Scientist: A phenylalanine sits in a loop at this site on the target, a bacterial TlyA family RNA methyltransferase. The binder is a 74-residue minibinder.

The target sequence is: MAIKKERLDLLLVEKGLAESREKARATILAGLVRVNGQRIDKAGTQIPEDAEVSVESNACPYVSRGGFKLARAVEAFELSLQGYTVLDVGASTGGFTDVALQNGASRVIAVDVGYGQLAWSLRQDERVRSLERTNIRYVTAEQLGEKAQIATIDVAFISLEKVLPAVKELLEPPGYVIALIKPQFEAGKDKVGKKGVVRERKVHREVIEGLVQWSLDHDWKVLGLDHSPITGPEGNIEYLLWLQKKNLQQTYPEGQQEQTQQSTEQEQSNDRDDSNRNLYVIDGEAIAELVDRAHNRLTS

The starting binder is: MSGYSESYLRLLRREAEKQADSDPYFSGQAYATLSVYAKAKGDPEAAERYRELAKAQGMTDADVDEFEQFLGVD

The two are predicted to dock like this:
Amino acid sequence: MAIKKERLDLLLVEKGLAESREKARATILAGLVRVNGQRIDKAGTQIPEDAEVSVESNACPYVSRGGFKLARAVEAFELSLQGYTVLDVGASTGGFTDVALQNGASRVIAVDVGYGQLAWSLRQDERVRSLERTNIRYVTAEQLGEKAQIATIDVAFISLEKVLPAVKELLEPPGYVIALIKPQFEAGKDKVGKKGVVRERKVHREVIEGLVQWSLDHDWKVLGLDHSPITGPEGNIEYLLWLQKKNLQQTYPEGQQEQTQQSTEQEQSNDRDDSNRNLYVIDGEAIAELVDRAHNRLTS
Amino acid sequence: MSGYSESYLRLLRREAEKQADSDPYFSGQAYATLSVYAKAKGDPEAAERYRELAKAQGMTDADVDEFEQFLGVD
């Protein structure tokens, strides 16, 4: 008599080990799930229903599950936060703040237009400056009294194009930004999506292409793209964008980076790496591949 | 610099309603967004209804006004 098999993410929900399929997927991708003692990190793995499945007791090591988004960026882009001041735009409960501190940031400036959401432990941390009810679009370096080396942006209901200009003025070298691309909040600006369709791969590609081009047109270097390891509300797939502020007195061979951000001359060399590699050449094919990978991993 | 499409705003309204009990922070901001766009399109009755829904989720009038400025919709 054959034992029925089921996707691991669904099995976690059915066994009461995760509250939702999205939370199950995040836990699996974080490497916190074992099946018959074996670590399994692919949510769609078919598992016998009678298998022994366990989840480590600290499945979310951050004050909120949003922290997994930045943790993925740190890993995928091989970022160091050690010793830096991080500007956390859209801090909310503080998942990104928490990840930054755990990865060695010496200071975090946590900014949110809302209020009362930052976890108490972070609010009490001397390394964290909390700026609630603060509209980042009108914060100046003079008003803030300090600058950051790295910004993270996880905002809702607004395009990154409206936030990035103000953030740029708050950065000093290396001037990195890690931003969430949220197609559900970008798609309407160009009328590229169909009525009510936020999940279409075509819409996601167009959103990402538009933001990459906008960034290049507005004096950013585009250093990398990846997808978030967790979905947002209603299963929305989100993406990670790595930018660097241009015009930072650097002596690198900047022509190579500028050429790899353009589609006119590119020389593909590559390490094939299915896990979200940094892309020096970001073109439509690379973006389409990223979108396909995100949808394959984060949906059925 | 166009804003959100009508079809997206309808989706956002549905998500705000669905999450009102489970995520009042998201739902409140979604309703405030809908209020701002209704005002920009010349529908003050809808704008007021959405503002009241945002307030039912815990936002004050000042919170909604600040969110309006954050979004930058005319």

How do they meet?

Colleague: That phenylalanine, target F157, is surrounded by side chains from binder helices 1, 2 and 4. Helix 4 also lies against target V113 and the loop from R133 to Y138, while helix 1 reaches target E234. All structures and binding effects here are computed, and would need experiments to confirm them.

Scientist: What does F70Y do in binder helix 4?

Colleague: It is predicted to strengthen binding, and this variant becomes the incumbent, the design on which further mutations are made. Both rings rest against target V113, N135 and I158, and the backbone hydrogen bond to target R137 persists, although packing against that arginine is lost. The added hydroxyl has no evident partner, so the contacts do not explain the gain.

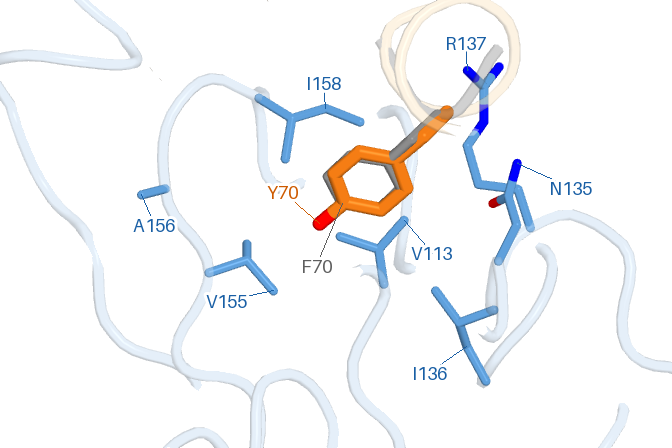
F70Y is shown with the old side chain gray, the new one orange and target residues blue, including V113, N135, R137 and I158. Here and below, any dashes link polar atoms that lie close in one sampled model; the discussion ignores those that don't recur across predictions.

Scientist: And Q19Y, in helix 1?

Colleague: The modelled interface improves, and Q19Y is kept. The glutamine only grazes target P233 and E234, whereas the tyrosine settles against P233. Aromatic faces pair well with proline rings, which may be the reason. Elsewhere, the backbone of binder G72 gains a hydrogen bond to target K162, while binder Y4 loses its bonds to the target backbone.

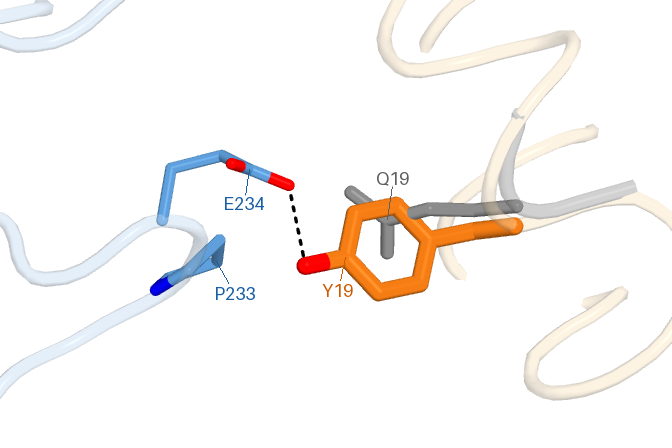
Q19Y is shown beside target P233 and E234.

Scientist: What about F67W+L71F, both in helix 4?

Colleague: This variant is far less likely to bind, by the model, so the incumbent stays. Binder F67 and L71 both touch target F157, with F67 also against target V113. The variant cannot be placed reliably, leaving its contacts unknown. Larger side chains may crowd this patch, but neither mutation can be blamed alone.

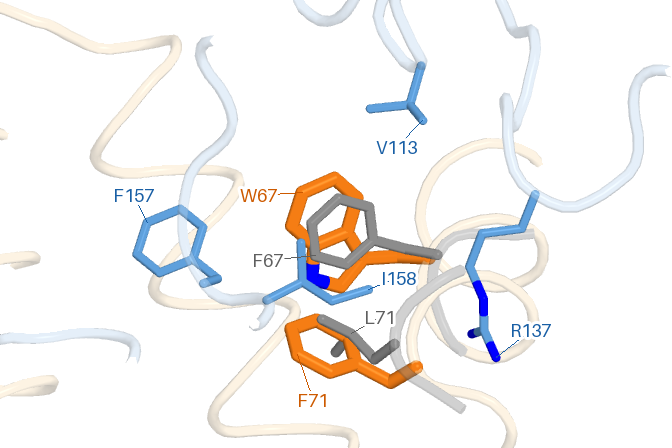
F67W+L71F is shown with target V113, R137, F157 and I158.

Scientist: How does Y70W fare?

Colleague: It is predicted to weaken binding greatly, and Y70 stays. The tryptophan keeps target V113 and I158, reaches V155 and V163, and hydrogen bonds to the A156 backbone. However, it leaves target N135, and the binder loses hydrogen bonds from E66 to target N135 and from the L71 and G72 backbones to target K162. Fitting the larger ring may cost its neighbours their interactions.

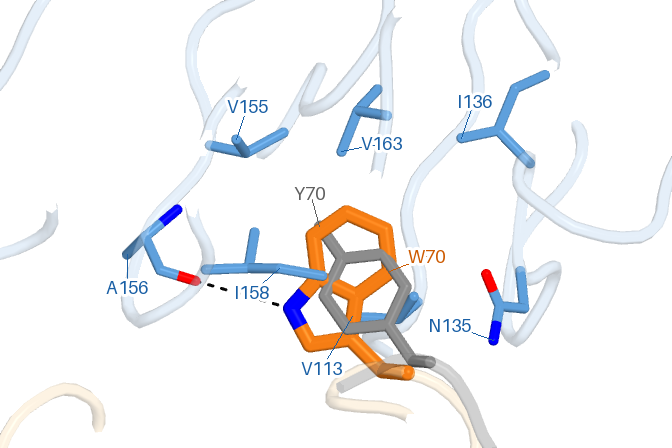
Y70W is shown among target V113, N135, V155, A156, I158 and V163.

Scientist: What happens with A30V, in helix 2?

Colleague: It is predicted to be severely damaging and is dropped. Binder A30 lies directly against target F157. No dependable arrangement emerges with valine, but a plausible reading is that the space fits a methyl group and cannot take a branched side chain.

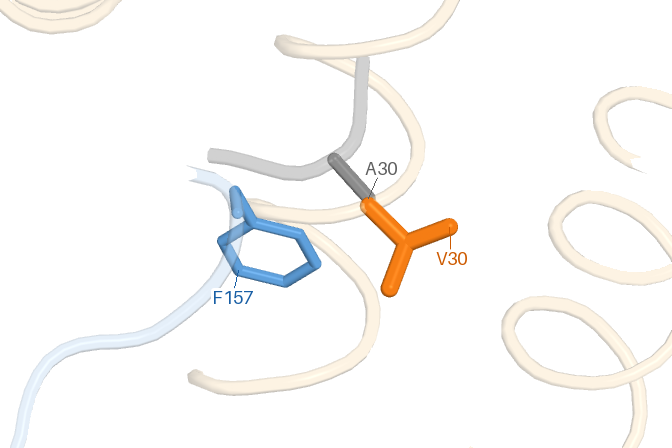
A30V is shown next to target F157.

Scientist: And T33K+D63A?

Colleague: That variant is expected to be a much weaker binder, so neither mutation is kept. In the incumbent, T33 of helix 2 just brushes target F157, and D63 of helix 4 forms a salt bridge with target R133. Alanine cannot make that bridge, and lysine could bring a charge near the hydrophobic cluster. Either might matter, and the variant's placement is too uncertain to say more.

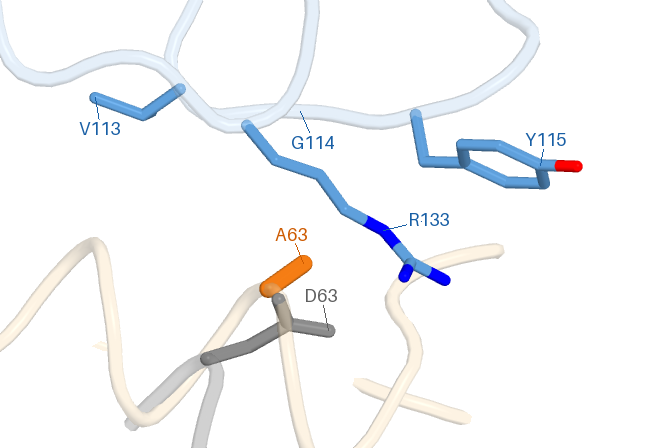
The D63A mutation is shown with target V113, G114, Y115 and R133.

Scientist: What does Q29R do in helix 2?

Colleague: It is predicted to weaken binding sharply, and the incumbent stands. Although polar, binder Q29 contributes by lying against target F157. With arginine there is no trustworthy bound structure, so it is only an inference that the extra length or positive charge suits this spot poorly.

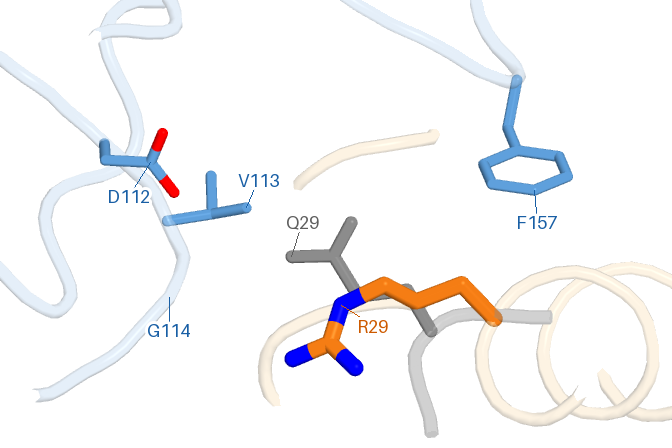
Q29R is shown with target D112, V113, G114 and F157.

Scientist: How about L11Y+E66L, in helices 1 and 4?

Colleague: The modelled interface improves greatly, and both mutations join the incumbent. Binder L11 touches target G196, and tyrosine extends that contact to V192. At binder position 66, a hydrogen bond to target N135 gives way to leucine packing against target V113 and R133. Binder Q69 now bonds to that asparagine, and binder Y8 also meets target V192. Broader nonpolar contact may explain the gain, though the share of each mutation is unknown.

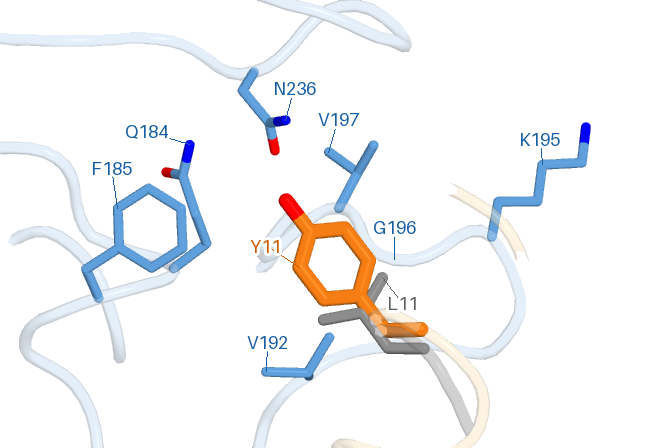
The L11Y mutation is shown with target Q184, V192, G196 and N236 among its neighbours.

Scientist: What about Y8W, in helix 1?

Colleague: It is predicted to be tolerated, with essentially no change, so Y8 remains. The tyrosine lies against target K189 and V192, while tryptophan touches G188 and hydrogen bonds to the Q184 backbone. Elsewhere, binder Y19 gains a bond to the target backbone, binder S5 loses its own, and binder Y11 leaves target V192. These exchanges seem to cancel.

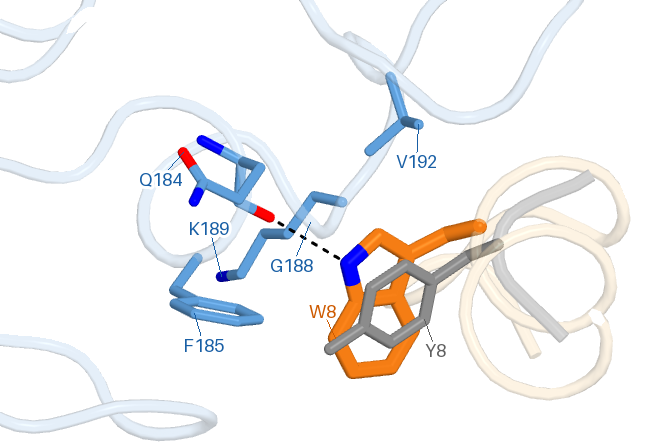
Y8W is shown with target Q184, F185, G188, K189 and V192.

Scientist: And D63W, in helix 4?

Colleague: The modelled interface deteriorates badly, and D63 is retained. Tryptophan hydrogen bonds to the backbone of target V113, but gives up the salt bridge and packing with target R133. Binder Q69 also loses its bond to target N135. Both variants that remove this aspartate fare poorly, which suggests the charge pair matters, although bulk could contribute here.

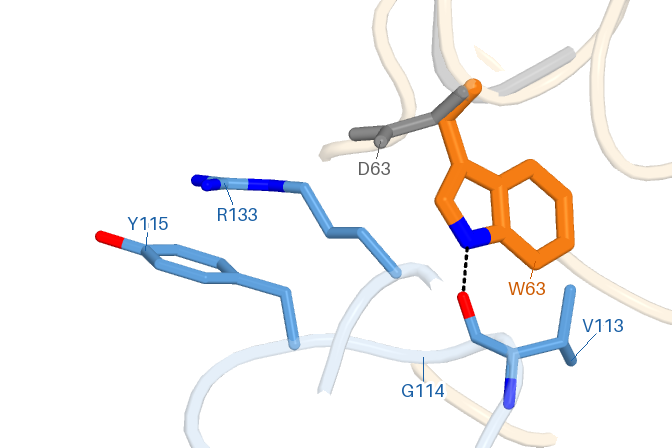
D63W is shown beside target V113, G114, Y115 and R133.

Scientist: What comes of Y70F+L71Y?

Colleague: By the model, this variant is much less likely to bind, and it is set aside. Binder position 70 trades target I158 for V155. Position 71 still touches target F157 but loses its backbone hydrogen bond to target K162. The binder shifts, and its Y8 and Y11 come away from target V192. Y70F undoes an earlier gain, and a ring at 71 may be too large, but this pair does not separate those effects.

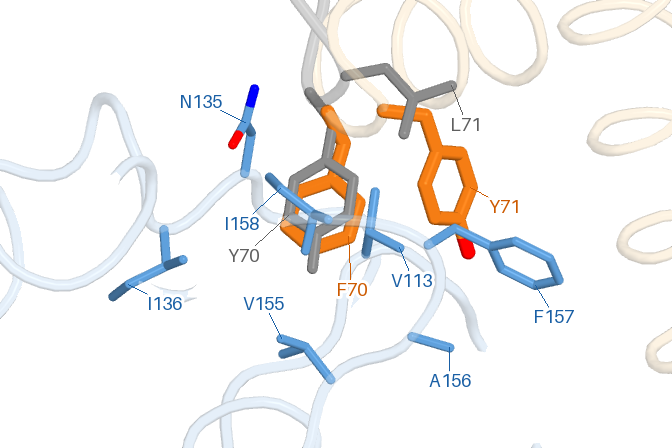
Y70F+L71Y is shown among target V113, N135, V155, F157 and I158.

Scientist: How does Q69A fare, in helix 4?

Colleague: Predicted binding is about the same, so the incumbent is unchanged. Binder Q69 hydrogen bonds to target N135, bonds through its backbone to target R137 and leans on target Y138. Alanine hardly reaches any of them. Helix 1 meanwhile loses packing on target V192 and G196 but gains hydrogen bonds to target N236 and the P233 backbone. The glutamine's contacts appear dispensable or readily offset.

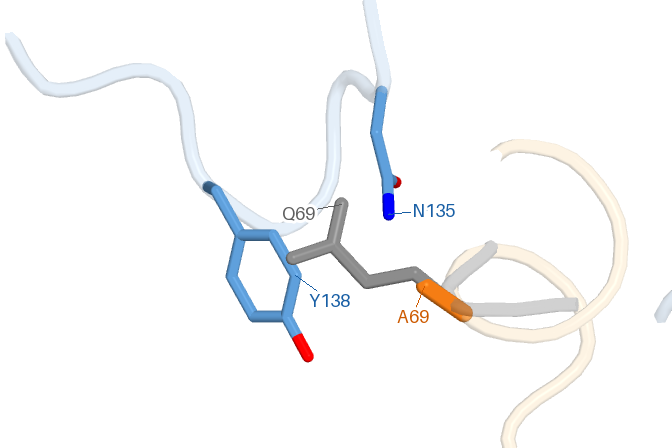
Q69A is shown with target N135 and Y138.

Scientist: What does F67V do?

Colleague: It is predicted to be very damaging, and F67 stays. The binder's ring spans target V113 and F157, whereas valine makes no consistent contact with the target. The binder shifts, and its S5, Y8 and Y11 lose contacts with target K189 or V192. Valine is probably too short to bridge the patch and hold the binder in place.

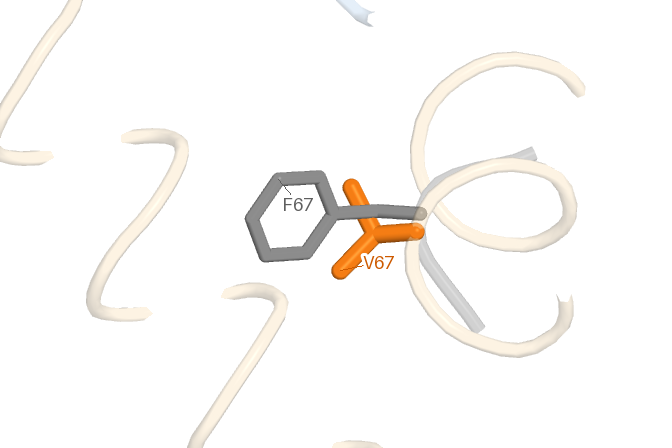
F67V is shown with the old binder laid onto the new pose, and no target residue close enough to draw.

Scientist: And Q69S?

Colleague: It is expected to be neither a stronger nor a weaker binder, so Q69 remains. Serine preserves the hydrogen bond to target N135 but loses the contacts with target R137 and Y138, while binder Y11 picks up target Q184. As with alanine, a long side chain seems unnecessary here.

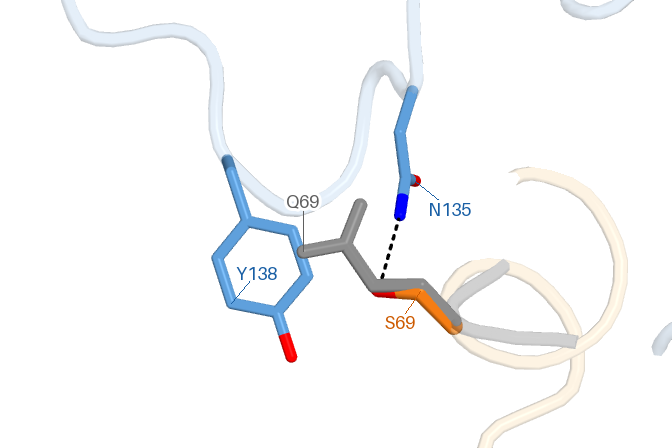
Q69S is shown beside target N135 and Y138.

Scientist: Which design comes out best overall?

Colleague: The incumbent carrying L11Y+Q19Y+E66L+F70Y. It is expected to be a much stronger binder than the start, and its interface is modelled with confidence.

Its sequence is: MSGYSESYLRYLRREAEKYADSDPYFSGQAYATLSVYAKAKGDPEAAERYRELAKAQGMTDADVDLFEQYLGVD

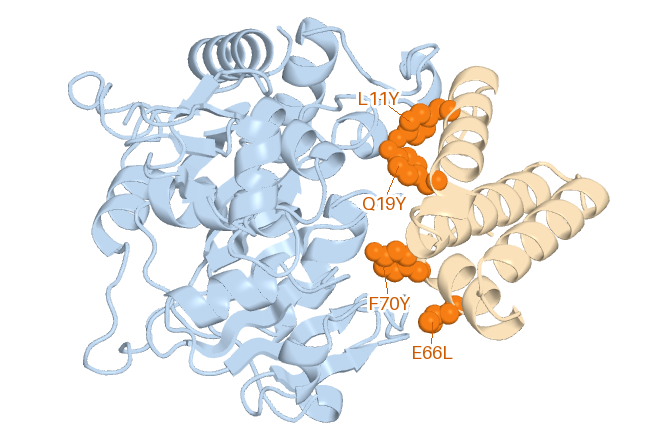
The whole final complex is shown with the target pale blue, the binder pale orange and the side chains that differ from the start as orange spheres.

Scientist: So what does this target want from a binder?

Colleague: The predictions favor a close-fitting enclosure for target F157, made of binder L12, F26, Q29, A30, F67 and L71. Among the residues tried, that means glutamine at 29, tiny alanine at 30 and phenylalanine at 67. Leucine looks preferable at 71, though it changes only in paired mutations. Nearby, they favor tyrosine at binder position 70 and aspartate at 63, facing target R133.

Around that core, they favor tyrosine at 19 against target P233 and, as a pair, tyrosine at 11 against target V192 and G196 with leucine at 66 against target V113 and R133. Binder K18 pairs with target E234 and binder Y25 bonds to target D112, but neither is varied. Binder position 8 accepts tyrosine or tryptophan, and 69 accepts small residues.

The predictions argue against adding bulk or positive charge around target F157, shrinking binder F67, placing tryptophan at 70, or giving up the salt bridge at 63.